Target, a dual specificity protein phosphatase from Boreoeutheria: MDSLQKQDLRRPKIHRAARGAPYQPPTLASLQRLLWVRQSATLNHINEVWPSLFLGDAYAARDKSKLTQLGITHIVNAAAGKFQVDTGAKFYRGMSLEYYGIEADDNPFFDLSVYFLPVARYIRAALSLPQGRVLVHCAMGVSRSATLVLAYLMIYENMTLVEAIQTVQAHRNICPNSGFLRQLQVLDNRLGQETGRL

Starting design, an 85-residue minibinder: SDGMTPSEKLKKKLDMMREYIEDKLKQIIRVILYRANGALSKILTGKKGKKQKDKILAKLKKALEKAKNDILDAYDAIADEILSN

Predicted complex (target, then binder):
Amino acid sequence: MDSLQKQDLRRPKIHRAARGAPYQPPTLASLQRLLWVRQSATLNHINEVWPSLFLGDAYAARDKSKLTQLGITHIVNAAAGKFQVDTGAKFYRGMSLEYYGIEADDNPFFDLSVYFLPVARYIRAALSLPQGRVLVHCAMGVSRSATLVLAYLMIYENMTLVEAIQTVQAHRNICPNSGFLRQLQVLDNRLGQETGRL
Amino acid sequence: SDGMTPSEKLKKKLDMMREYIEDKLKQIIRVILYRANGALSKILTGKKGKKQKDKILAKLKKALEKAKNDILDAYDAIADEILSN
């Protein structure tokens, strides 16, 4: 058991997986019901949804004073581009911030999944720093950025898709589009096969 | 090329647009309800106020869901007309 680290006690042991395990992969309809029923989160431009991990909108991304107050060290902009949330290294010049821009569209047919692992790695690396605090944002902070945060929680915090949604929904009301939910279902299935959950 | 007729390609595009529209309507409804809850919570306080707030929000949610369905029904009627011509 030398490979077991306390930081990942939620990970199933190799002998825990059983055929027909209690976890059933969620349907799209069940995910949409879960997202619709759980609307108790606050109406803020930015919320801490996991220790040192923040989810927010374009207003939060442009509020340099608030970003400094919160100690944000890394920004993932899932709505980068001239006609979207046009920030970047130039906008944040003079601040001690790292910036990662993604020109994603909030469209069910946009393939956001190509960014799941690269962004999850970026977030993980930032959170490993002693003072690392990460904002992941898009225009409204409910679809593109929310999807990337869910993917991080699934990949590096060993959560199922349902667990990740419940974790984020406790702090911020989110609504990934139907295409992003399907892409998250694919990730959930892959991770479930790799961990023996499925 | 992809084995679909022009009519099948048009239907696929109309179905894709429908999914996009429905997703956007759901997002708008969530934002409206979220902001309404915040605004009402400032003026409807205490046990009686919370009960009144929950009643107002339930009526608003029902009205917004009906409006969404009416928009999608109108879209479907237009899409059917396009495909029939």

The binder's first helix lies across the target's loops, reaching from target Pro108 and Phe109, past Cys175 and Asn173, to Leu43. Both binder helices meet target Trp36, which sits in a helix. All structures and binding outcomes here are computed predictions, not measurements. Each mutant is compared with the baseline, the best design so far.

What happens with valine in place of Arg30 and leucine in place of Tyr34, both in the first helix?

Prediction: The pair is expected to help greatly and becomes the baseline. Both old side chains hydrogen-bond to the target's backbone. Without those bonds, Val30 rests against target Asn173 and Cys175, and Leu34 keeps tyrosine's contacts with target Leu43 and Asn173. Smaller residues may let the helix settle better, though neither change can be credited alone.

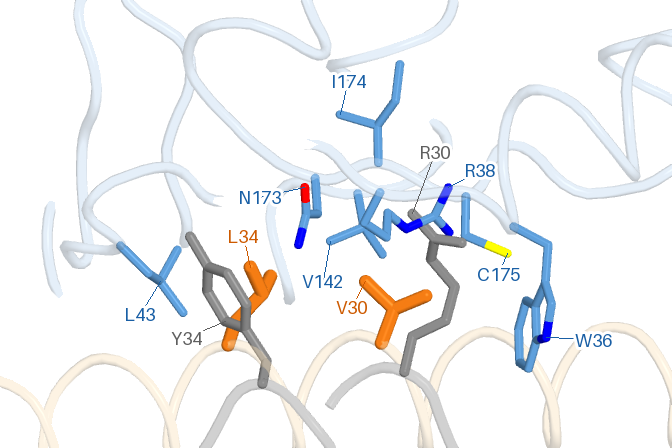
Valine replaces Arg30 and leucine replaces Tyr34 near target Trp36, Leu43 and Asn173, with old side chains gray, new ones orange and target residues blue. Dashes in these pictures mark polar contacts in a single prediction; the text follows the consensus of the predictions, so the two can differ.

How does threonine fare in place of Gly38?

Prediction: Little difference is expected, so the baseline stays. Glycine only grazes target Leu43, while threonine hydrogen-bonds to its backbone with no evident benefit.

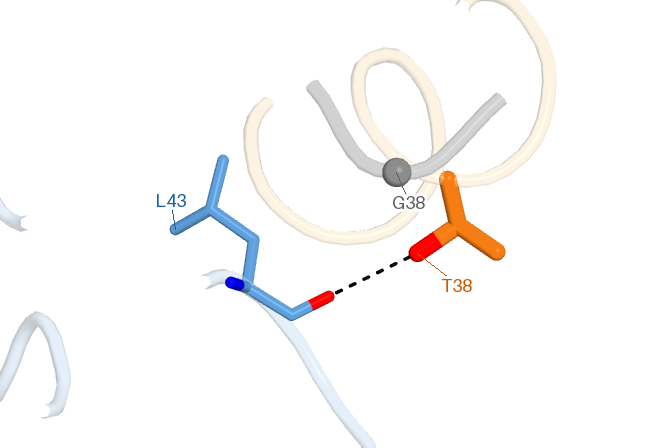
Threonine replaces Gly38 beside target Leu43.

What about serine in place of Tyr20?

Prediction: This is expected to hurt, and tyrosine stays. Its ring lies against target Asn107 and Pro108, whereas serine reaches only the proline, and binder Gln27 loses its hydrogen bond to target Asp106. Serine is probably too small to cover this loop.

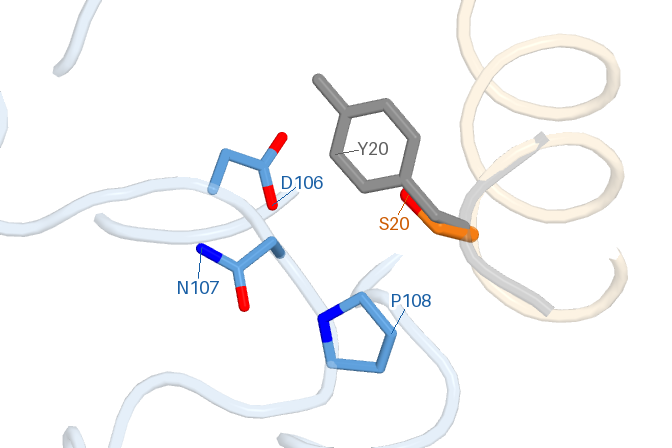
Serine replaces Tyr20 near target Asp106, Asn107 and Pro108.

What does glutamate do in place of Val30?

Prediction: It is expected to hurt badly and is dropped. Valine fits against target Asn173 and Cys175, but the mutant cannot be placed reliably, so its contacts are unknown. The cost of burying a negative charge is one possible explanation.

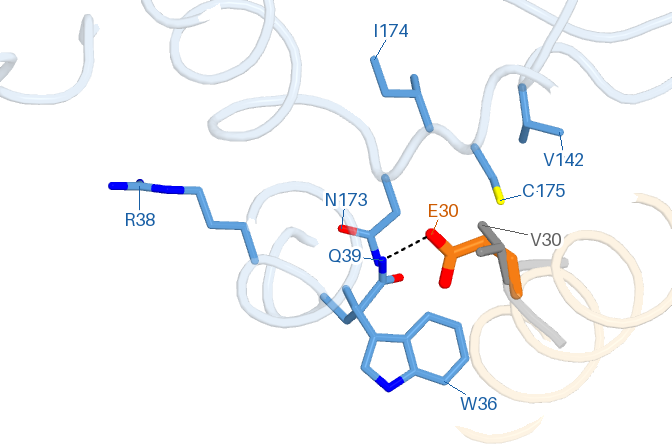
Glutamate replaces Val30 near target Trp36, Asn173 and Cys175.

How about methionine in place of Lys26?

Prediction: Binding is expected to stay much the same, and the baseline holds. Either side chain can lay its hydrocarbon portion against target Trp36. Binder Tyr20 loses contact with target Pro108 at no apparent cost.

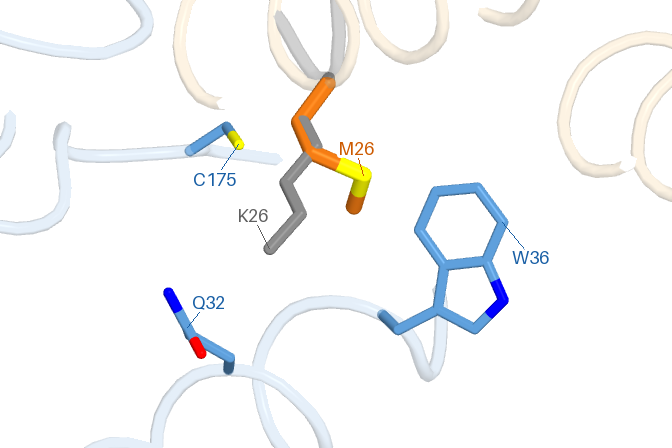
Methionine replaces Lys26 beside target Trp36.

What follows from glycine in place of Leu34?

Prediction: This mutant is expected to help greatly and becomes the baseline. Leucine presses on target Leu43 and Asn173, which glycine hardly reaches. Binder Arg35 and Asn37, however, gain hydrogen bonds to the target backbone at Leu43 and Ser40 respectively, while binder Lys24 loses one at Asp106. Glycine usually destabilizes a helix, but here removing the side chain probably lets its neighbors approach the loop.

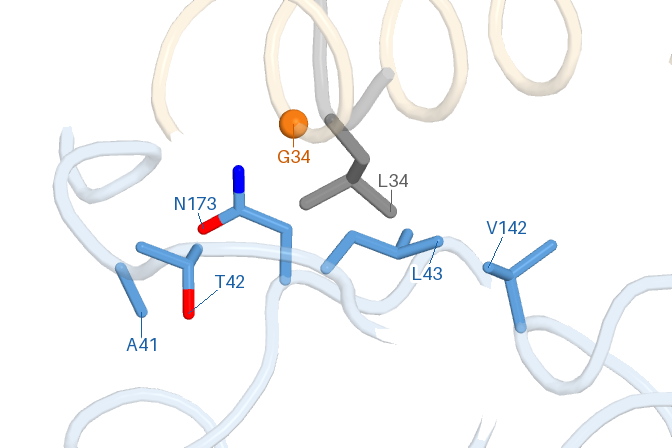
Glycine replaces Leu34 near target Ala41, Thr42, Leu43 and Asn173.

What comes of valine in place of Ile29, with isoleucine in place of Val30?

Prediction: The expected effect is neutral, and neither is kept. Position 29 touches target Trp36 either way. Ile30 keeps target Asn173 and Cys175 and trades Trp36 for Ile174, while binder Val31 loses target Met140. These similar branched residues seem to do much the same job.

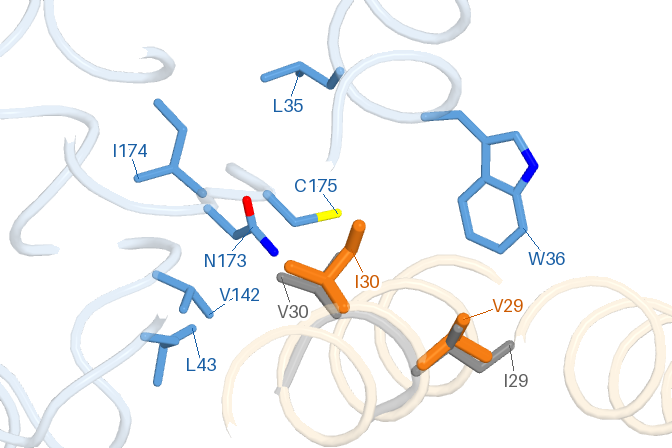
Valine replaces Ile29 and isoleucine replaces Val30 near target Trp36, Ile174 and Cys175.

How does threonine do in place of Lys26?

Prediction: No real shift is expected, so lysine remains. Threonine keeps the contact with target Trp36 and adds Cys175, but an extra contact need not bring a net gain.

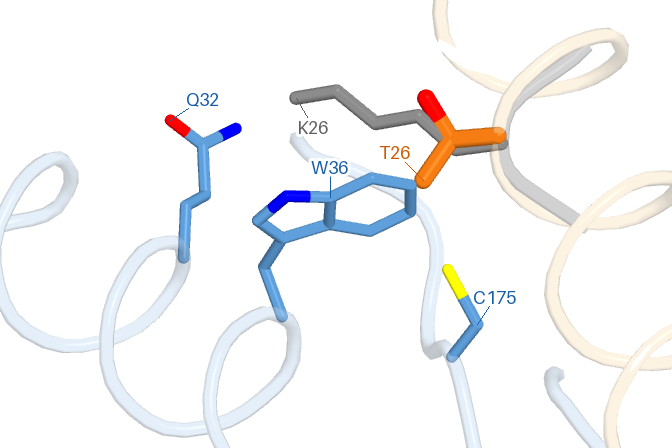
Threonine replaces Lys26 near target Trp36 and Cys175.

What if the binder has lysine in place of Met16 and methionine in place of Lys26?

Prediction: Together they are expected to neither help nor hurt, leaving the baseline as it is. Position 16 still leans on target Phe109, and position 26 on target Trp36. Both residue types have long, flexible chains, which may be enough for these rings.

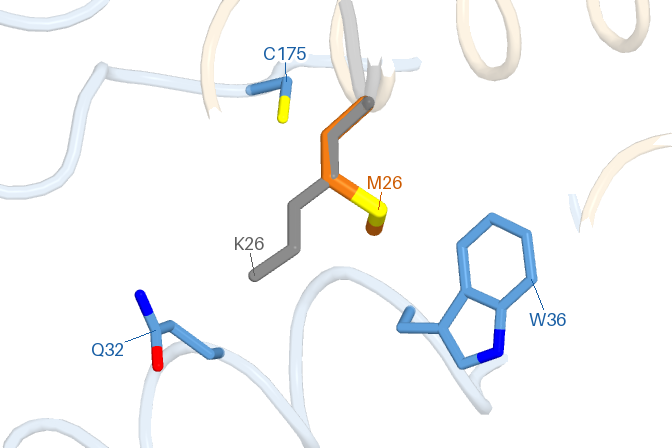
Methionine replaces Lys26 near target Gln32 and Trp36.

What about isoleucine in place of Gly34, with threonine in place of Lys61 in the second helix?

Prediction: This pair is expected to hurt severely and is set aside. Isoleucine makes fuller contact with target Leu43 and Asn173, but binder Arg35 and Asn37 lose hydrogen bonds to the target backbone. Thr61 also gives up lysine's packing and backbone hydrogen bond with target Trp36. Bulk at 34 plausibly holds the loop away, although either change could contribute.

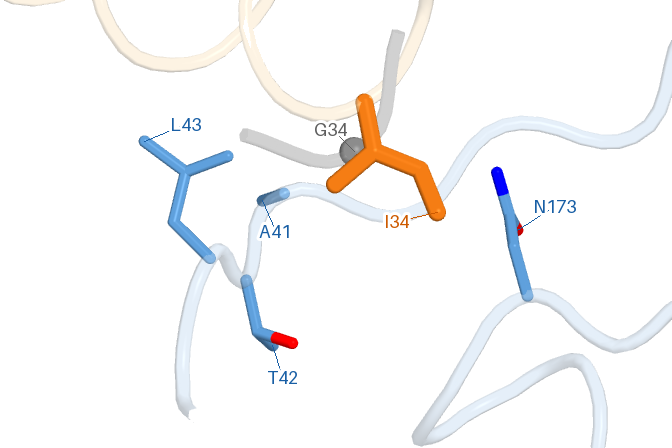
Isoleucine replaces Gly34 near target Leu43 and Asn173.

What results from phenylalanine in place of Lys26 and glycine in place of Val30?

Prediction: The changes are expected to hurt, so neither carries forward. Phenylalanine still meets target Trp36. Glycine's backbone hydrogen-bonds to target Asn173, but valine's packing against target Trp36, Asn173 and Cys175 is gone, as is binder Glu65's hydrogen bond to that tryptophan. A gap at 30 is a likely cause, though this mutant does not isolate it.

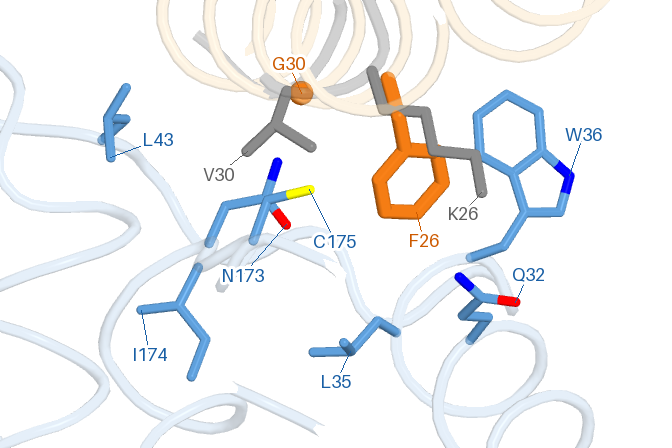
Phenylalanine replaces Lys26 and glycine replaces Val30 near target Trp36, Asn173 and Cys175.

How does methionine fare in place of Ile29?

Prediction: Expected binding is about level, and isoleucine stays. Both touch target Trp36. Binder Leu33 gains contact with that ring as Lys26 loses it, suggesting that the packing merely rearranges.

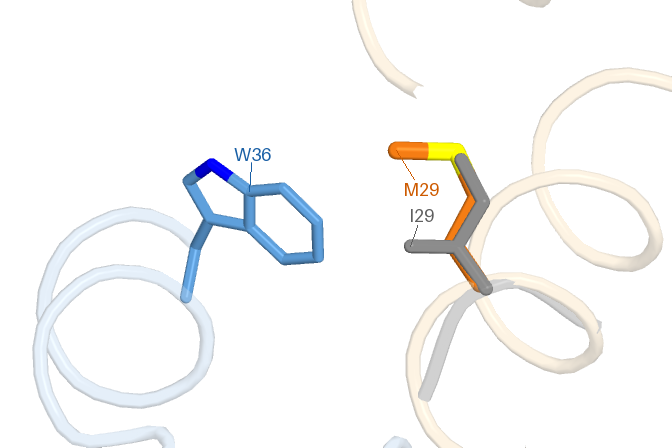
Methionine replaces Ile29 beside target Trp36.

What happens with leucine in place of both Met16 and Arg35?

Prediction: The combination is expected to hurt and is not kept. Leu16 preserves the contact with target Phe109, but Leu35 finds no lasting partner. Arginine hydrogen-bonds to target His45 and the Leu43 backbone and forms a salt bridge with target Asp57. Losing this polar network is the likelier cause, though the changes are not separated.

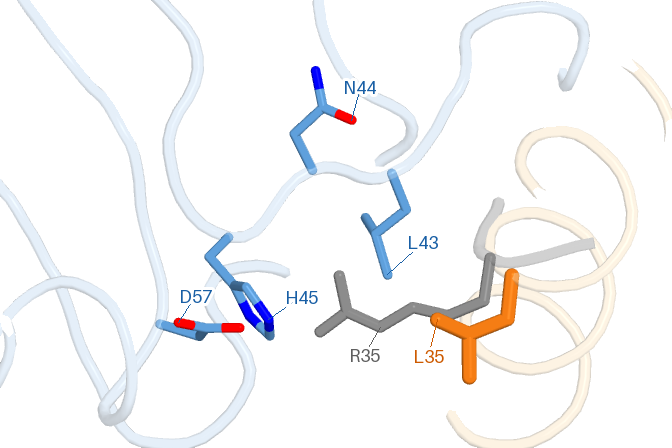
Leucine replaces Arg35 near target Leu43, His45 and Asp57.

What does methionine alone do in place of Lys26, now that the baseline has Gly34?

Prediction: It is expected to make little difference, and the baseline stands. Contact with target Trp36 persists, although binder Glu65 loses its hydrogen bond to that residue. The charge at 26 appears dispensable.

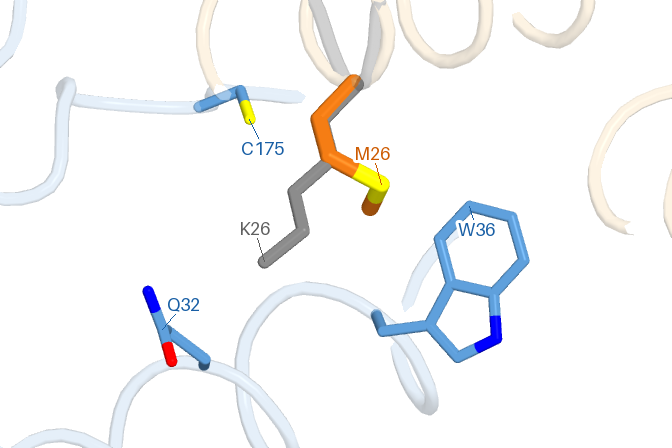
Methionine replaces Lys26 near target Trp36 and Cys175.

How about tyrosine in place of Val30?

Prediction: Tyrosine is expected to hurt, so valine stays. It hydrogen-bonds to the target backbone at Leu35 and Trp36 and adds packing with target Leu35 and Ile174, but leaves Asn173, while binder Lys26 loses target Trp36. These contacts do not clearly explain the result; the ring may be too bulky.

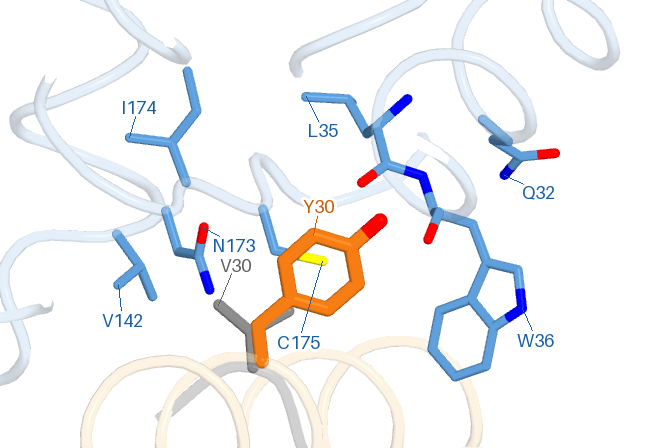
Tyrosine replaces Val30 near target Leu35, Trp36, Ile174 and Cys175.

What does lysine do in place of Glu19?

Prediction: Reversing the charge is expected to hurt, and glutamate is retained. Glutamate forms a salt bridge with target Arg182, hydrogen-bonds to target Ser178 and rests on target Pro108 and Phe109. Lysine keeps only the phenylalanine contact and is probably repelled by the arginine.

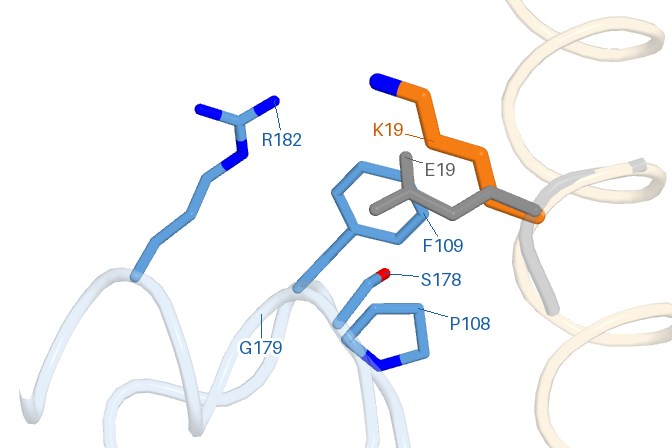
Lysine replaces Glu19 near target Phe109, Ser178 and Arg182.

The best design overall has valine in place of Arg30 and glycine in place of Tyr34. Its interface is modelled with confidence, and it is predicted to bind far better than the start.

Final design: SDGMTPSEKLKKKLDMMREYIEDKLKQIIVVILGRANGALSKILTGKKGKKQKDKILAKLKKALEKAKNDILDAYDAIADEILSN

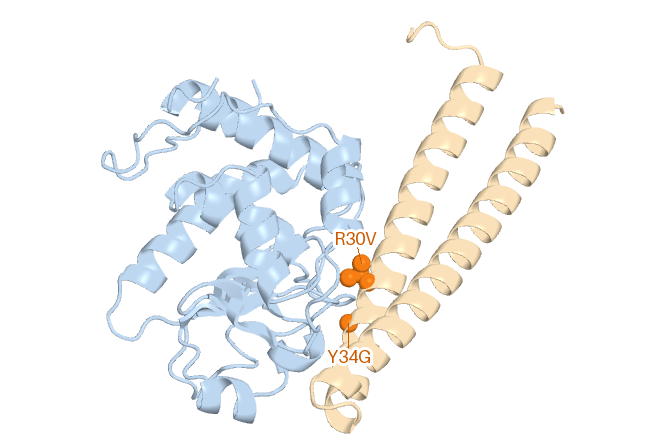
The final complex shows the target in pale blue and the binder in pale orange, with the changed positions, Val30 and Gly34, as orange spheres.

Against this target, the predictions favor a helix with a compact hydrophobic residue at binder position 30, valine or perhaps isoleucine, facing target Asn173 and Cys175. They favor glycine at 34, which seems to let binder Arg35 and Asn37 reach the target loop from Ser40 to Leu43. Charges are best matched to their partners, with binder Glu19 opposite target Arg182 and binder Arg35 opposite target Asp57, while Tyr20 supplies a broad ring for target Asn107 and Pro108.

Binder Asp23, Lys24 and Gln27 add polar contacts, and Lys61 and Glu65 hold target Trp36, though none is tested alone. Positions 16, 26 and 29 appear more tolerant, accepting alternatives that still meet target Phe109 or Trp36. The predictions argue against glutamate or tyrosine at 30, bulk at 34, serine at 20 and lysine at 19. On the weaker evidence of paired changes, they also disfavor glycine at 30 and leucine at 35.